# A nanobody against a Sphingomonas VapC toxin

The target is a VapC family toxin from a type II toxin-antitoxin system of an unclassified Sphingomonas. Nothing here has been tested experimentally: all structures and effects on binding are computed predictions.

Target sequence: MIVVDASLAVKWFLTEPDSNLALDLLERAEPDLCGPHFLGQEVCRALVAAANARRVEAVTARSAIRVWLARIESGQMPLHPVDWRMVQRATNIAIDLGHPLADCIYLALAIELDCELATCDAKFQAKASAVYPRVRLLSDFN

Starting nanobody: DVQLQESGGGLVQAGGSLRLSCAASGSVSSFLSVGWWRQAPGKEREFVARIRIVGLTDLADSVKGRFTISIDSAENTLALQMNRLKPEDTAVYYCFAWALGKYWGQGTQVTVSS

In silico complex, binder last:
């Protein structure tokens, strides 16, 4: 089981650096990739933002959102609830690391599930490794 | 759920061209990827070319510069244009789609004579 964050999951549906690596991981590791419920909204937010910024056409963004939501609904992308105890842990980590809360929610879930966290954010990976050693960059997967 | 049907295979002389087509029972543009694999007798199935949902195209090194992969959204088909064919390209070519699951066509034979 591997928790993925939004920086990685967005690469499945938007052309960004390392999108090939992100799709390779999805293909190899599903259904073992998971995330918090928040991930569902974060990917949708990124796709809407890309369409509104005209980085992609609206029809393309709508199609990607349908694909994303279908994978969540079918169980191909397991999403886990984050209770207020995990939110409290995430806030403490975010304050201790001087890092935004949203990323630390993914870390709190990975700690709770006792599994790896995969991220594309090198600054976050470097900081988070001090708290939880099972944080890996997407670039470090095969 | 996804049905794939290849066409366009056949016998061709070395140096010739063929165009493979794959008709799909679903919006090809909404699949995570669509592509072509091939299998020569006595060998494992090997990757040839794919188009990923983000529009990124990958080709195997052995076919770069000779093969081109494309989607015709109006016809909902995937195509593989194969130029400067070599005897080594002789194989059964399979259409592949990664949607909710992974789906394969039945394959089409390509034979390149020297």
């Amino acid at each position: 089981m591997i928790v993925v964050d939004a920086s990685l999951a967005v690469k499945w549906f938007l052309t960004e650096p390392d999108s090939n690596l992100a799709l390779d991981l999805l293909e190899r590791a599903e259904p073992d990739l998971c995330g918090p419920h928040f991930l569902g909204q974060e990917v949708c937010r990124a796709l809407v933002a890309a369409a509104n910024a005209r980085r992609v056409e609206a029809v393309t963004a709508r199609s990607a959102i349908r694909v994303w939501l279908a994978r969540i609904e079918s169980g191909q992308m397991p999403l886990h609830p984050v209770d207020w105890r995990m939110v409290q842990r995430a806030t403490n980590i975010a304050i201790d690391l001087g890092h935004p809360l949203a990323d630390c929610i993914y870390l709190a879930l990975a700690i709770e599930l006792d599994c790896e966290l995969a991220t594309c954010d090198a600054k976050f990976q470097a900081k988070a490794s001090a708290v939880y050693p099972r944080v890996r960059l997407l670039s470090d997967f095969n | 759920d996804v049905q794939l049907q290849e066409s366009g295979g056949g016998l061709v002389q070395a140096g010739g061209s063929l165009r493979l087509s794959c008709a799909a029972s679903g919006s090809v543009s909404s699949f995570l990827s669509v592509g072509w694999w091939r299998q020569a007798p006595g060998k494992e199935r090997e990757f040839v070319a794919r188009i990923r949902i983000v529009g990124l195209t990958d080709l195997a090194d052995s076919v770069k510069g000779r093969f081109t992969i494309s989607i015709d959204s109006a016809e909902n088909t995937l195509a593989l244009q194969m130029n400067r064919l070599k005897p080594e390209d002789t194989a059964v070519y399979y259409c592949f789609a990664w949607a909710l699951g992974k789906y394969w066509g039945q394959g089409t034979q390509v034979t390149v004579s020297s």

Residues are numbered sequentially along each chain, without an antibody numbering scheme.

The starting design sits on a largely helical surface. In CDR2, Arg50 and Arg52 form salt bridges with the target's Asp24, Arg52 also pairs with target Glu27, and Ile53 and Val54 rest against target Phe13. Leu32 of CDR1 lies against target Arg71, while CDR3 stretches from the target's Leu26 to its Gln76. Each variant is made from the best design so far and compared with it.

## Leu32Ile, Trp98Leu and Leu100Val

This variant is predicted to bind much more tightly and becomes the best design so far. Ile32 leaves the target's Arg71 for its Trp12, Phe13 and Val67, a hydrophobic patch suited to a branched aliphatic side chain. Leu98 keeps tryptophan's contact with target Leu26 but gives up Glu27 and Glu30, and the binder's Ser33 and Trp37 now hydrogen-bond to that Glu27. Val100 stays on target Ala70, its backbone bond moving from Gln76 to Arg71. The gain cannot be assigned to one substitution.

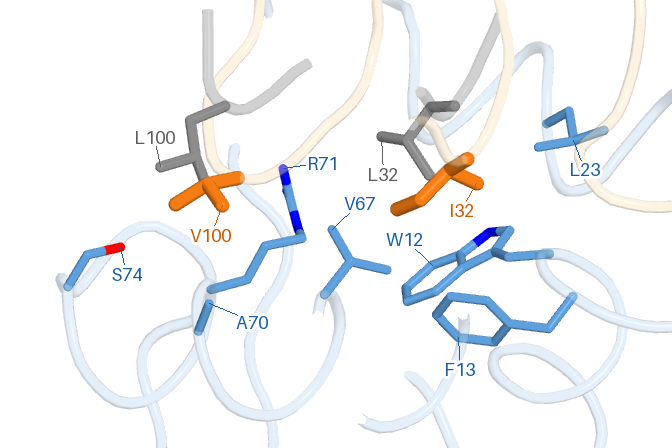
Leu32Ile and Leu100Val near target Trp12, Phe13, Val67 and Arg71, with old side chains gray, new ones orange and target residues blue. Throughout, dashed lines are the polar contacts of just the one model drawn; some don't hold up in repeat predictions, and the text doesn't count them.

## Ser33Gly, Phe96Glu and Gly101His

The predicted effect is negative. Gly33 loses serine's hydrogen bond to target Glu27, and Glu96 puts a negative charge beside that carboxylate, where phenylalanine had packed. Arg50 also loses its salt bridge there. These changes probably outweigh the new hydrogen bond from His101 to target Gln76.

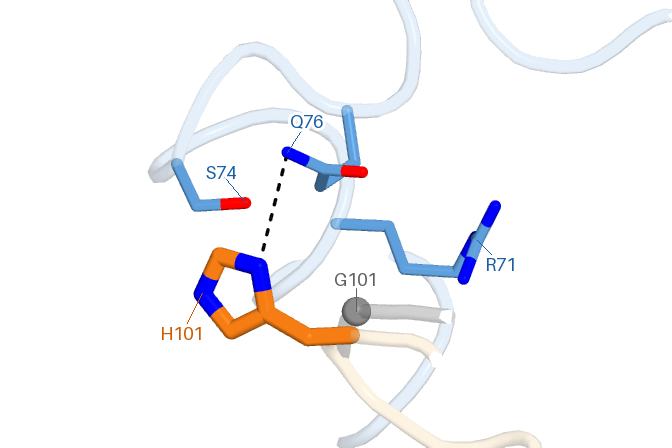
Gly101His with target Arg71, Ser74 and Gln76.

## Ile53Thr, Ala99Met and Val100Leu

Binding is predicted to weaken. Met99 and Leu100 preserve the backbone bonds to target Arg71, but the smaller, polar Thr53 abandons isoleucine's packing against target Phe13, Ser63 and Ala64. That loss is the likeliest cause.

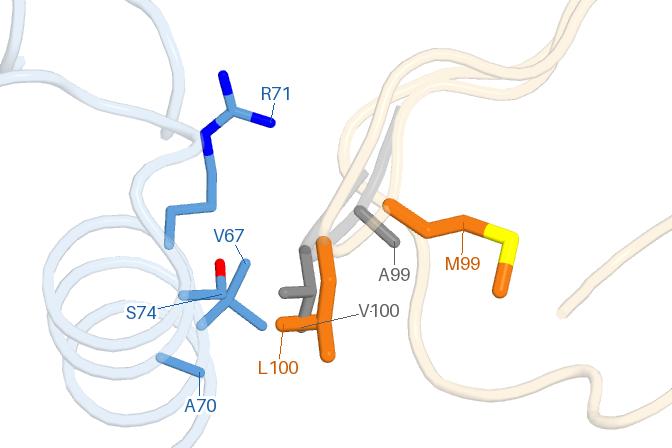
Val100Leu and Ala99Met with target Ala70 and Arg71.

## Ser29Leu, Ile53Phe and Leu98Asp

Here the predicted effect is strongly negative. Leu29 loses serine's hydrogen bond to target Arg66, while Phe53 keeps isoleucine's partners and adds target Thr60. Asp98 forms a salt bridge with target Arg71, but Val100 loses its backbone bond to that arginine. Holding a carboxylate against the target's hydrophobic Leu26 may cost more than the ion pair returns.

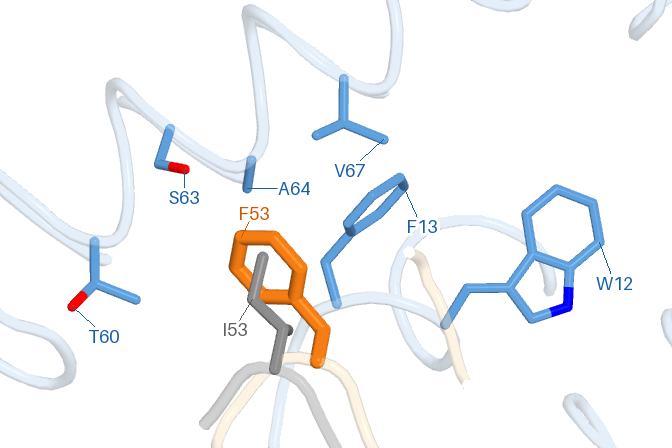
Ile53Phe with target Phe13, Thr60, Ser63 and Ala64.

## Ser29Leu, Arg50Pro and Phe96Val

The variant is predicted to bind far more weakly. It has no reliable docked arrangement, so its contacts cannot be read. Proline cannot supply the salt bridges that Arg50 made with target Asp24 and Glu27, and it may distort the strand. Ser29's bond to target Arg66 and Phe96's ring against Glu27 are removed as well.

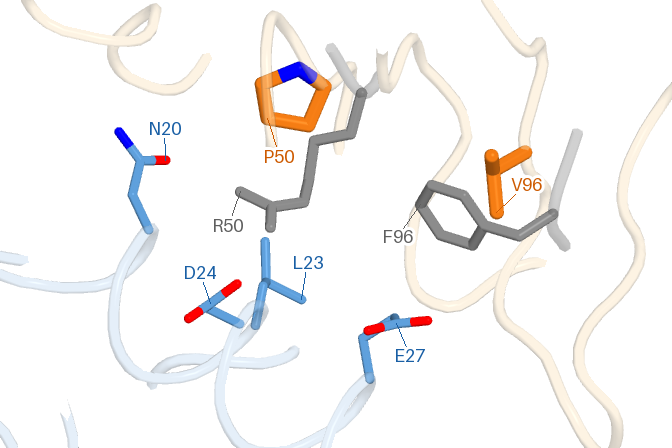
Arg50Pro and Phe96Val with target Asp24 and Glu27.

## Ile32Val, Ser33Arg and Ile53Phe

Predicted binding falls sharply, and the nanobody's placement is uncertain. Valine shortens the side chain on the target's Trp12 and Phe13, while arginine and phenylalanine add bulk by its Glu27 and Phe13. Crowding is possible, but no dependable structure confirms it.

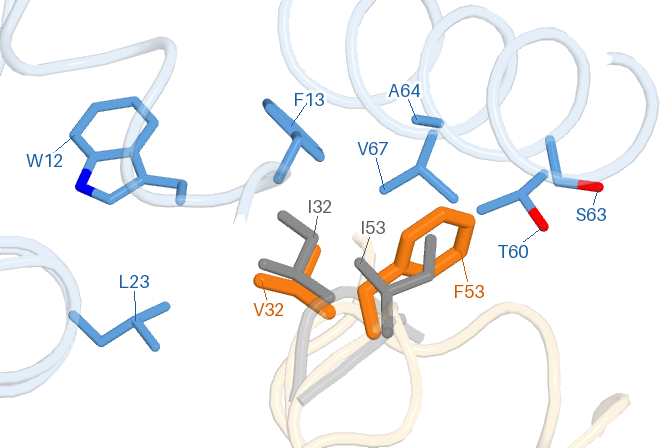
Ile53Phe and Ile32Val with target Trp12, Phe13 and Val67.

## Asp58Leu, Leu98Ala, Gly101Arg and Lys102Ser

The predicted effect is large and negative. Leu58 gains contact with target Asn20, Ala98 still touches Leu26, Arg101 only grazes Gln76, and Ser102, like lysine, bonds to the target backbone around Leu26. Val100 loses its bond to target Arg71 and position 98 offers less hydrophobic surface, but the contacts explain the drop only partly.

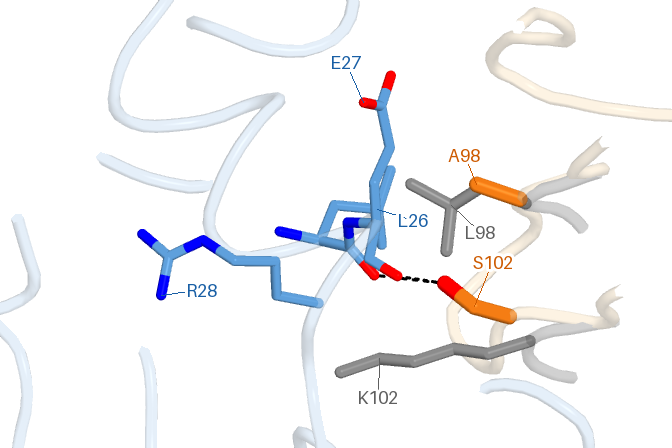
Lys102Ser and Leu98Ala with target Leu26, Glu27 and Arg28, the old binder overlaid on the new pose.

## Ser30Glu, Val54Ser, Asp58Lys and Ala99Ser

Tighter binding is predicted, and all four substitutions are carried forward. Positions 30, 54 and 58 previously only brushed the target. Now Glu30 forms a salt bridge with target Arg66, Ser54 hydrogen-bonds to target Thr15, and Lys58 pairs with target Asp24. Ser99 retains the backbone bond to target Arg71. Matching charges and polar groups at the rim plausibly accounts for the gain.

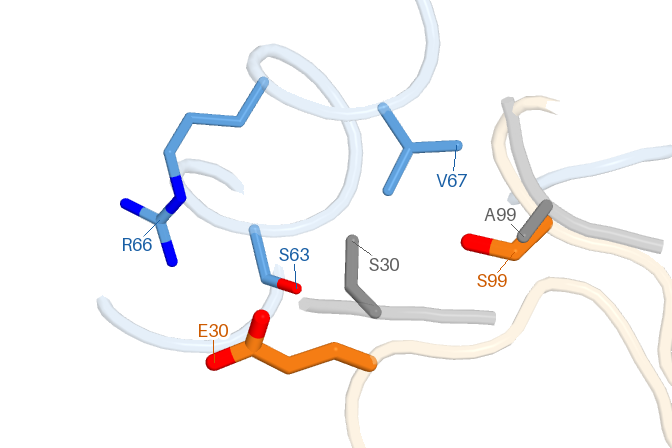
Ser30Glu and Ala99Ser with target Ser63, Arg66 and Val67.

## Thr57His, Phe96Leu and Gly101Ser

Predicted binding is essentially unchanged, so the variant is not adopted. His57 keeps threonine's bond to target Asn20, which uses the binder's backbone and needs no particular side chain. Leu96 draws away from target Glu27, and Ser33 and Lys102 lose hydrogen bonds. New packing of Ser101 on target Gln76 and Trp37 on Glu27 may compensate.

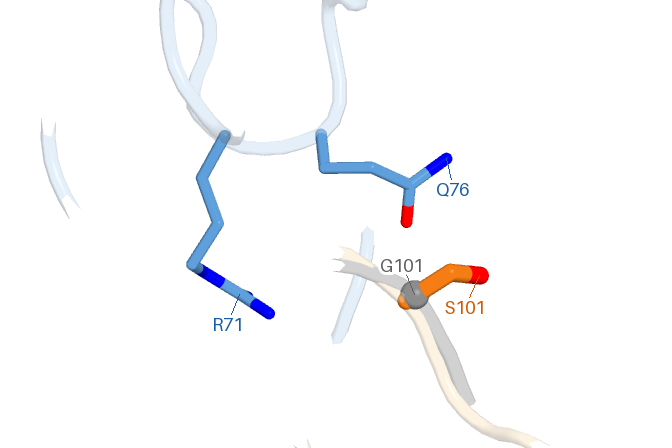
Gly101Ser with target Arg71 and Gln76.

## Ser29Asp, Val34Ser and Arg52Ala

This variant is predicted to bind more tightly and becomes the best design so far. Alanine gives up Arg52's hydrogen bonds to the target backbone from Trp12 to Leu14, while Ile53 regains packing on target Phe13, Ser63 and Ala64. Asp29 merely skims Ser63, and position 34 remains out of contact. Removing a long charged side chain may let CDR2 settle better, though no variant isolates this effect.

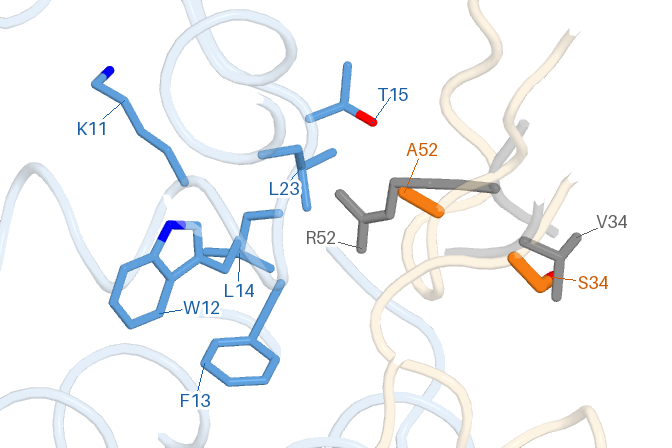
Arg52Ala and Val34Ser with target Trp12, Phe13, Leu14 and Leu23.

## Ser33Lys, Arg50Glu and Thr57His

Much weaker binding is predicted. Glu50 loses arginine's bonds to target Asn20, Asp24 and Glu27 and places a like charge near Asp24. Lys33 trades serine's hydrogen bond for salt bridges to both acids, apparently without making up the loss. His57 makes no lasting contact.

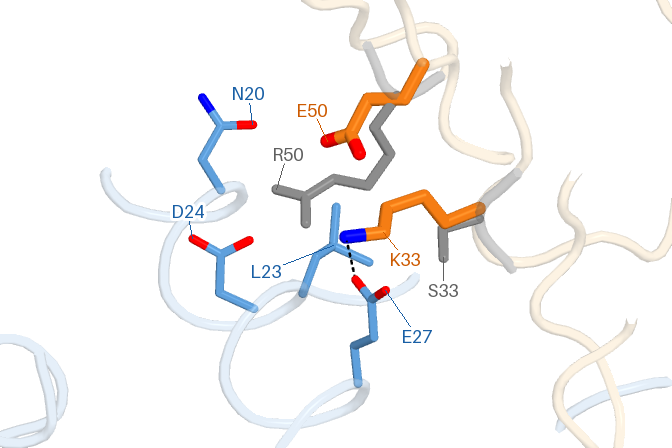
Arg50Glu and Ser33Lys with target Asn20, Asp24 and Glu27.

## Arg50Thr, Ile53Val, Ser54Arg and Leu56Met

The predicted effect is strongly negative. Thr50 makes none of arginine's contacts, Val53 keeps only a glancing touch on target Phe13, and Arg54 loses the hydrogen bond to target Thr15. Met56 packs on target Ser19 and Asn20 as leucine did. CDR2 thus appears to lose both polar and hydrophobic anchors.

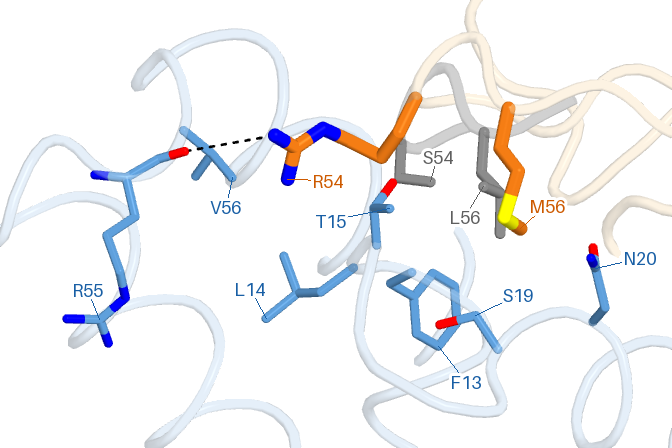
Ser54Arg and Leu56Met with target Leu14, Thr15, Ser19 and Asn20.

## Lys58Ile, Leu98Phe and Val100Gly

The design is predicted to bind more weakly. Ile58 cannot keep the salt bridge to target Asp24, and Gly100 loses both the packing on target Ala70 and the backbone bond to Arg71. Phe98 extends to the target's Glu30, seemingly too little in return.

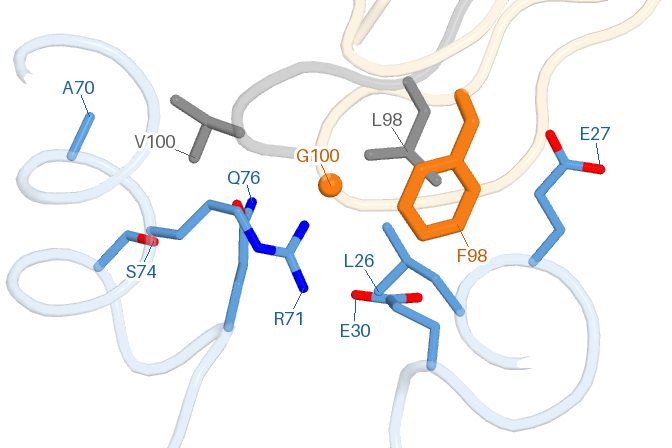
Leu98Phe and Val100Gly with target Leu26, Glu30, Ala70 and Arg71.

## Ile32Leu, Leu56Gln and Phe96Thr

These substitutions have a negative predicted effect. Leu32 exchanges the target's Trp12 for its Arg71, suggesting that isoleucine's branching fits this patch better. Gln56 loses contact with target Ser19 and Thr96 with target Glu27, so either may also contribute.

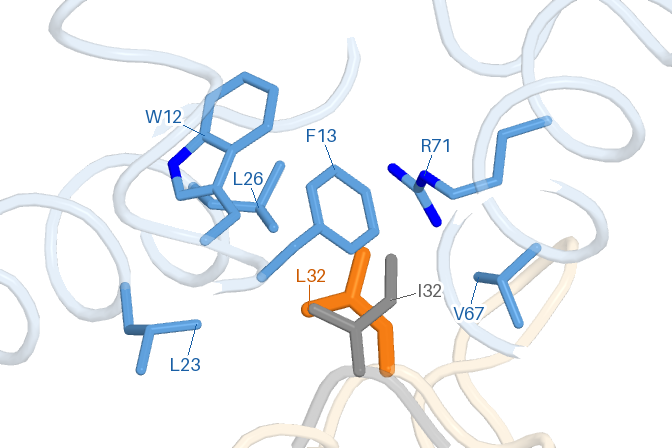
Ile32Leu with target Trp12, Phe13, Val67 and Arg71.

## Thr57Leu, Lys58Tyr, Phe96Asn and Val100Phe

Predicted binding is far weaker. Leu57 lies clear of the target, and Tyr58 forfeits the salt bridge to target Asp24. Asn96 hydrogen-bonds to target Glu27, but Ser33 and Arg50 lose their bonds to it. The bulkier Phe100 shifts its backbone bond from target Arg71 to Gln76. Weakened pairing with the two acids is a plausible cause.

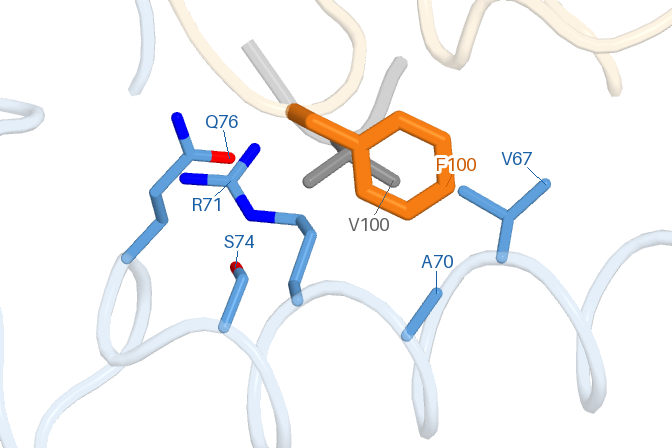
Val100Phe with target Ala70, Arg71 and Gln76.

## Ser33His, Arg50Lys and Ser54Gly

The variant is predicted to bind much more weakly. Lys50 keeps the salt bridges to target Asp24 and Glu27, but lacks arginine's hydrogen bonds to Asn20 and packing on Leu23. His33 packs against target Glu27 without bonding, Gly54 reaches target Thr15 through its own backbone, and Lys58 lets go of Asp24. Charge alone may not replace arginine's flat guanidinium group, which donates hydrogen bonds in several directions.

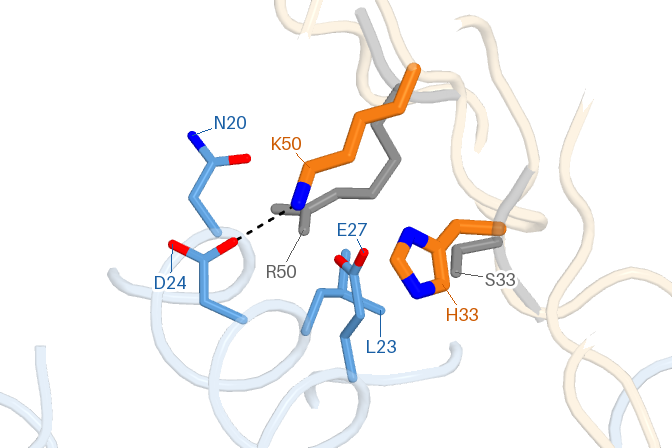
Arg50Lys and Ser33His with target Asn20, Leu23, Asp24 and Glu27.

## Ala52Trp, Ser54Phe and Lys102Leu

A large negative effect is predicted, with no trustworthy binding geometry. Aromatic rings replace small residues near the target's Leu23 and Thr15, and leucine replaces the lysine that bonded to the target backbone at Glu27 and Arg28. Crowding or lost hydrogen bonds could be responsible.

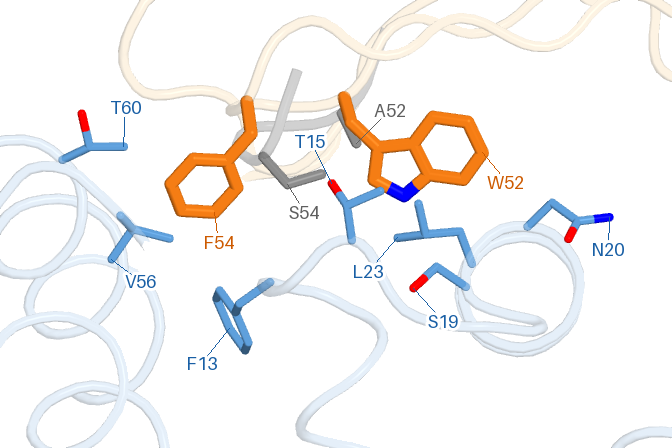
Ser54Phe and Ala52Trp with target Phe13, Thr15 and Leu23.

## What this target asks of a binder

The best design overall carries Ser29Asp, Ser30Glu, Leu32Ile, Val34Ser, Arg52Ala, Val54Ser, Asp58Lys, Trp98Leu, Ala99Ser and Leu100Val. It is predicted to bind much more tightly than the starting design, with a confidently modelled interface.

Final nanobody: DVQLQESGGGLVQAGGSLRLSCAASGSVDEFISSGWWRQAPGKEREFVARIAISGLTKLADSVKGRFTISIDSAENTLALQMNRLKPEDTAVYYCFALSVGKYWGQGTQVTVSS

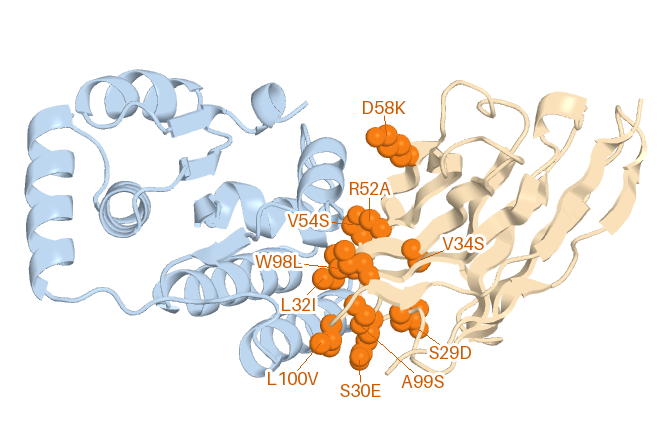
The final complex, with the target pale blue, the binder pale orange and side chains that differ from the start as orange spheres.

Because substitutions always came in groups, preferences at single positions are inferences. At the target's acidic Asp24 and Glu27, the predictions favor arginine at binder position 50, lysine at 58 and a small hydrogen-bond donor, serine, at 33. On the target's hydrophobic surface around Trp12 and Phe13, they favor isoleucine at 32 and 53. In CDR3 they favor medium aliphatic residues, Leu98 against target Leu26 and Val100 against target Ala70, with backbone bonds from 99 and 100 to target Arg71. At the rim, the binder's Glu30 suits target Arg66, Ser54 suits target Thr15, and Lys102 holds the target backbone.

The predictions disfavor replacing Arg50, even with lysine, placing acids at 50, 96 or 98, shrinking the hydrophobic anchors, and adding bulk at 33, 52 or 54.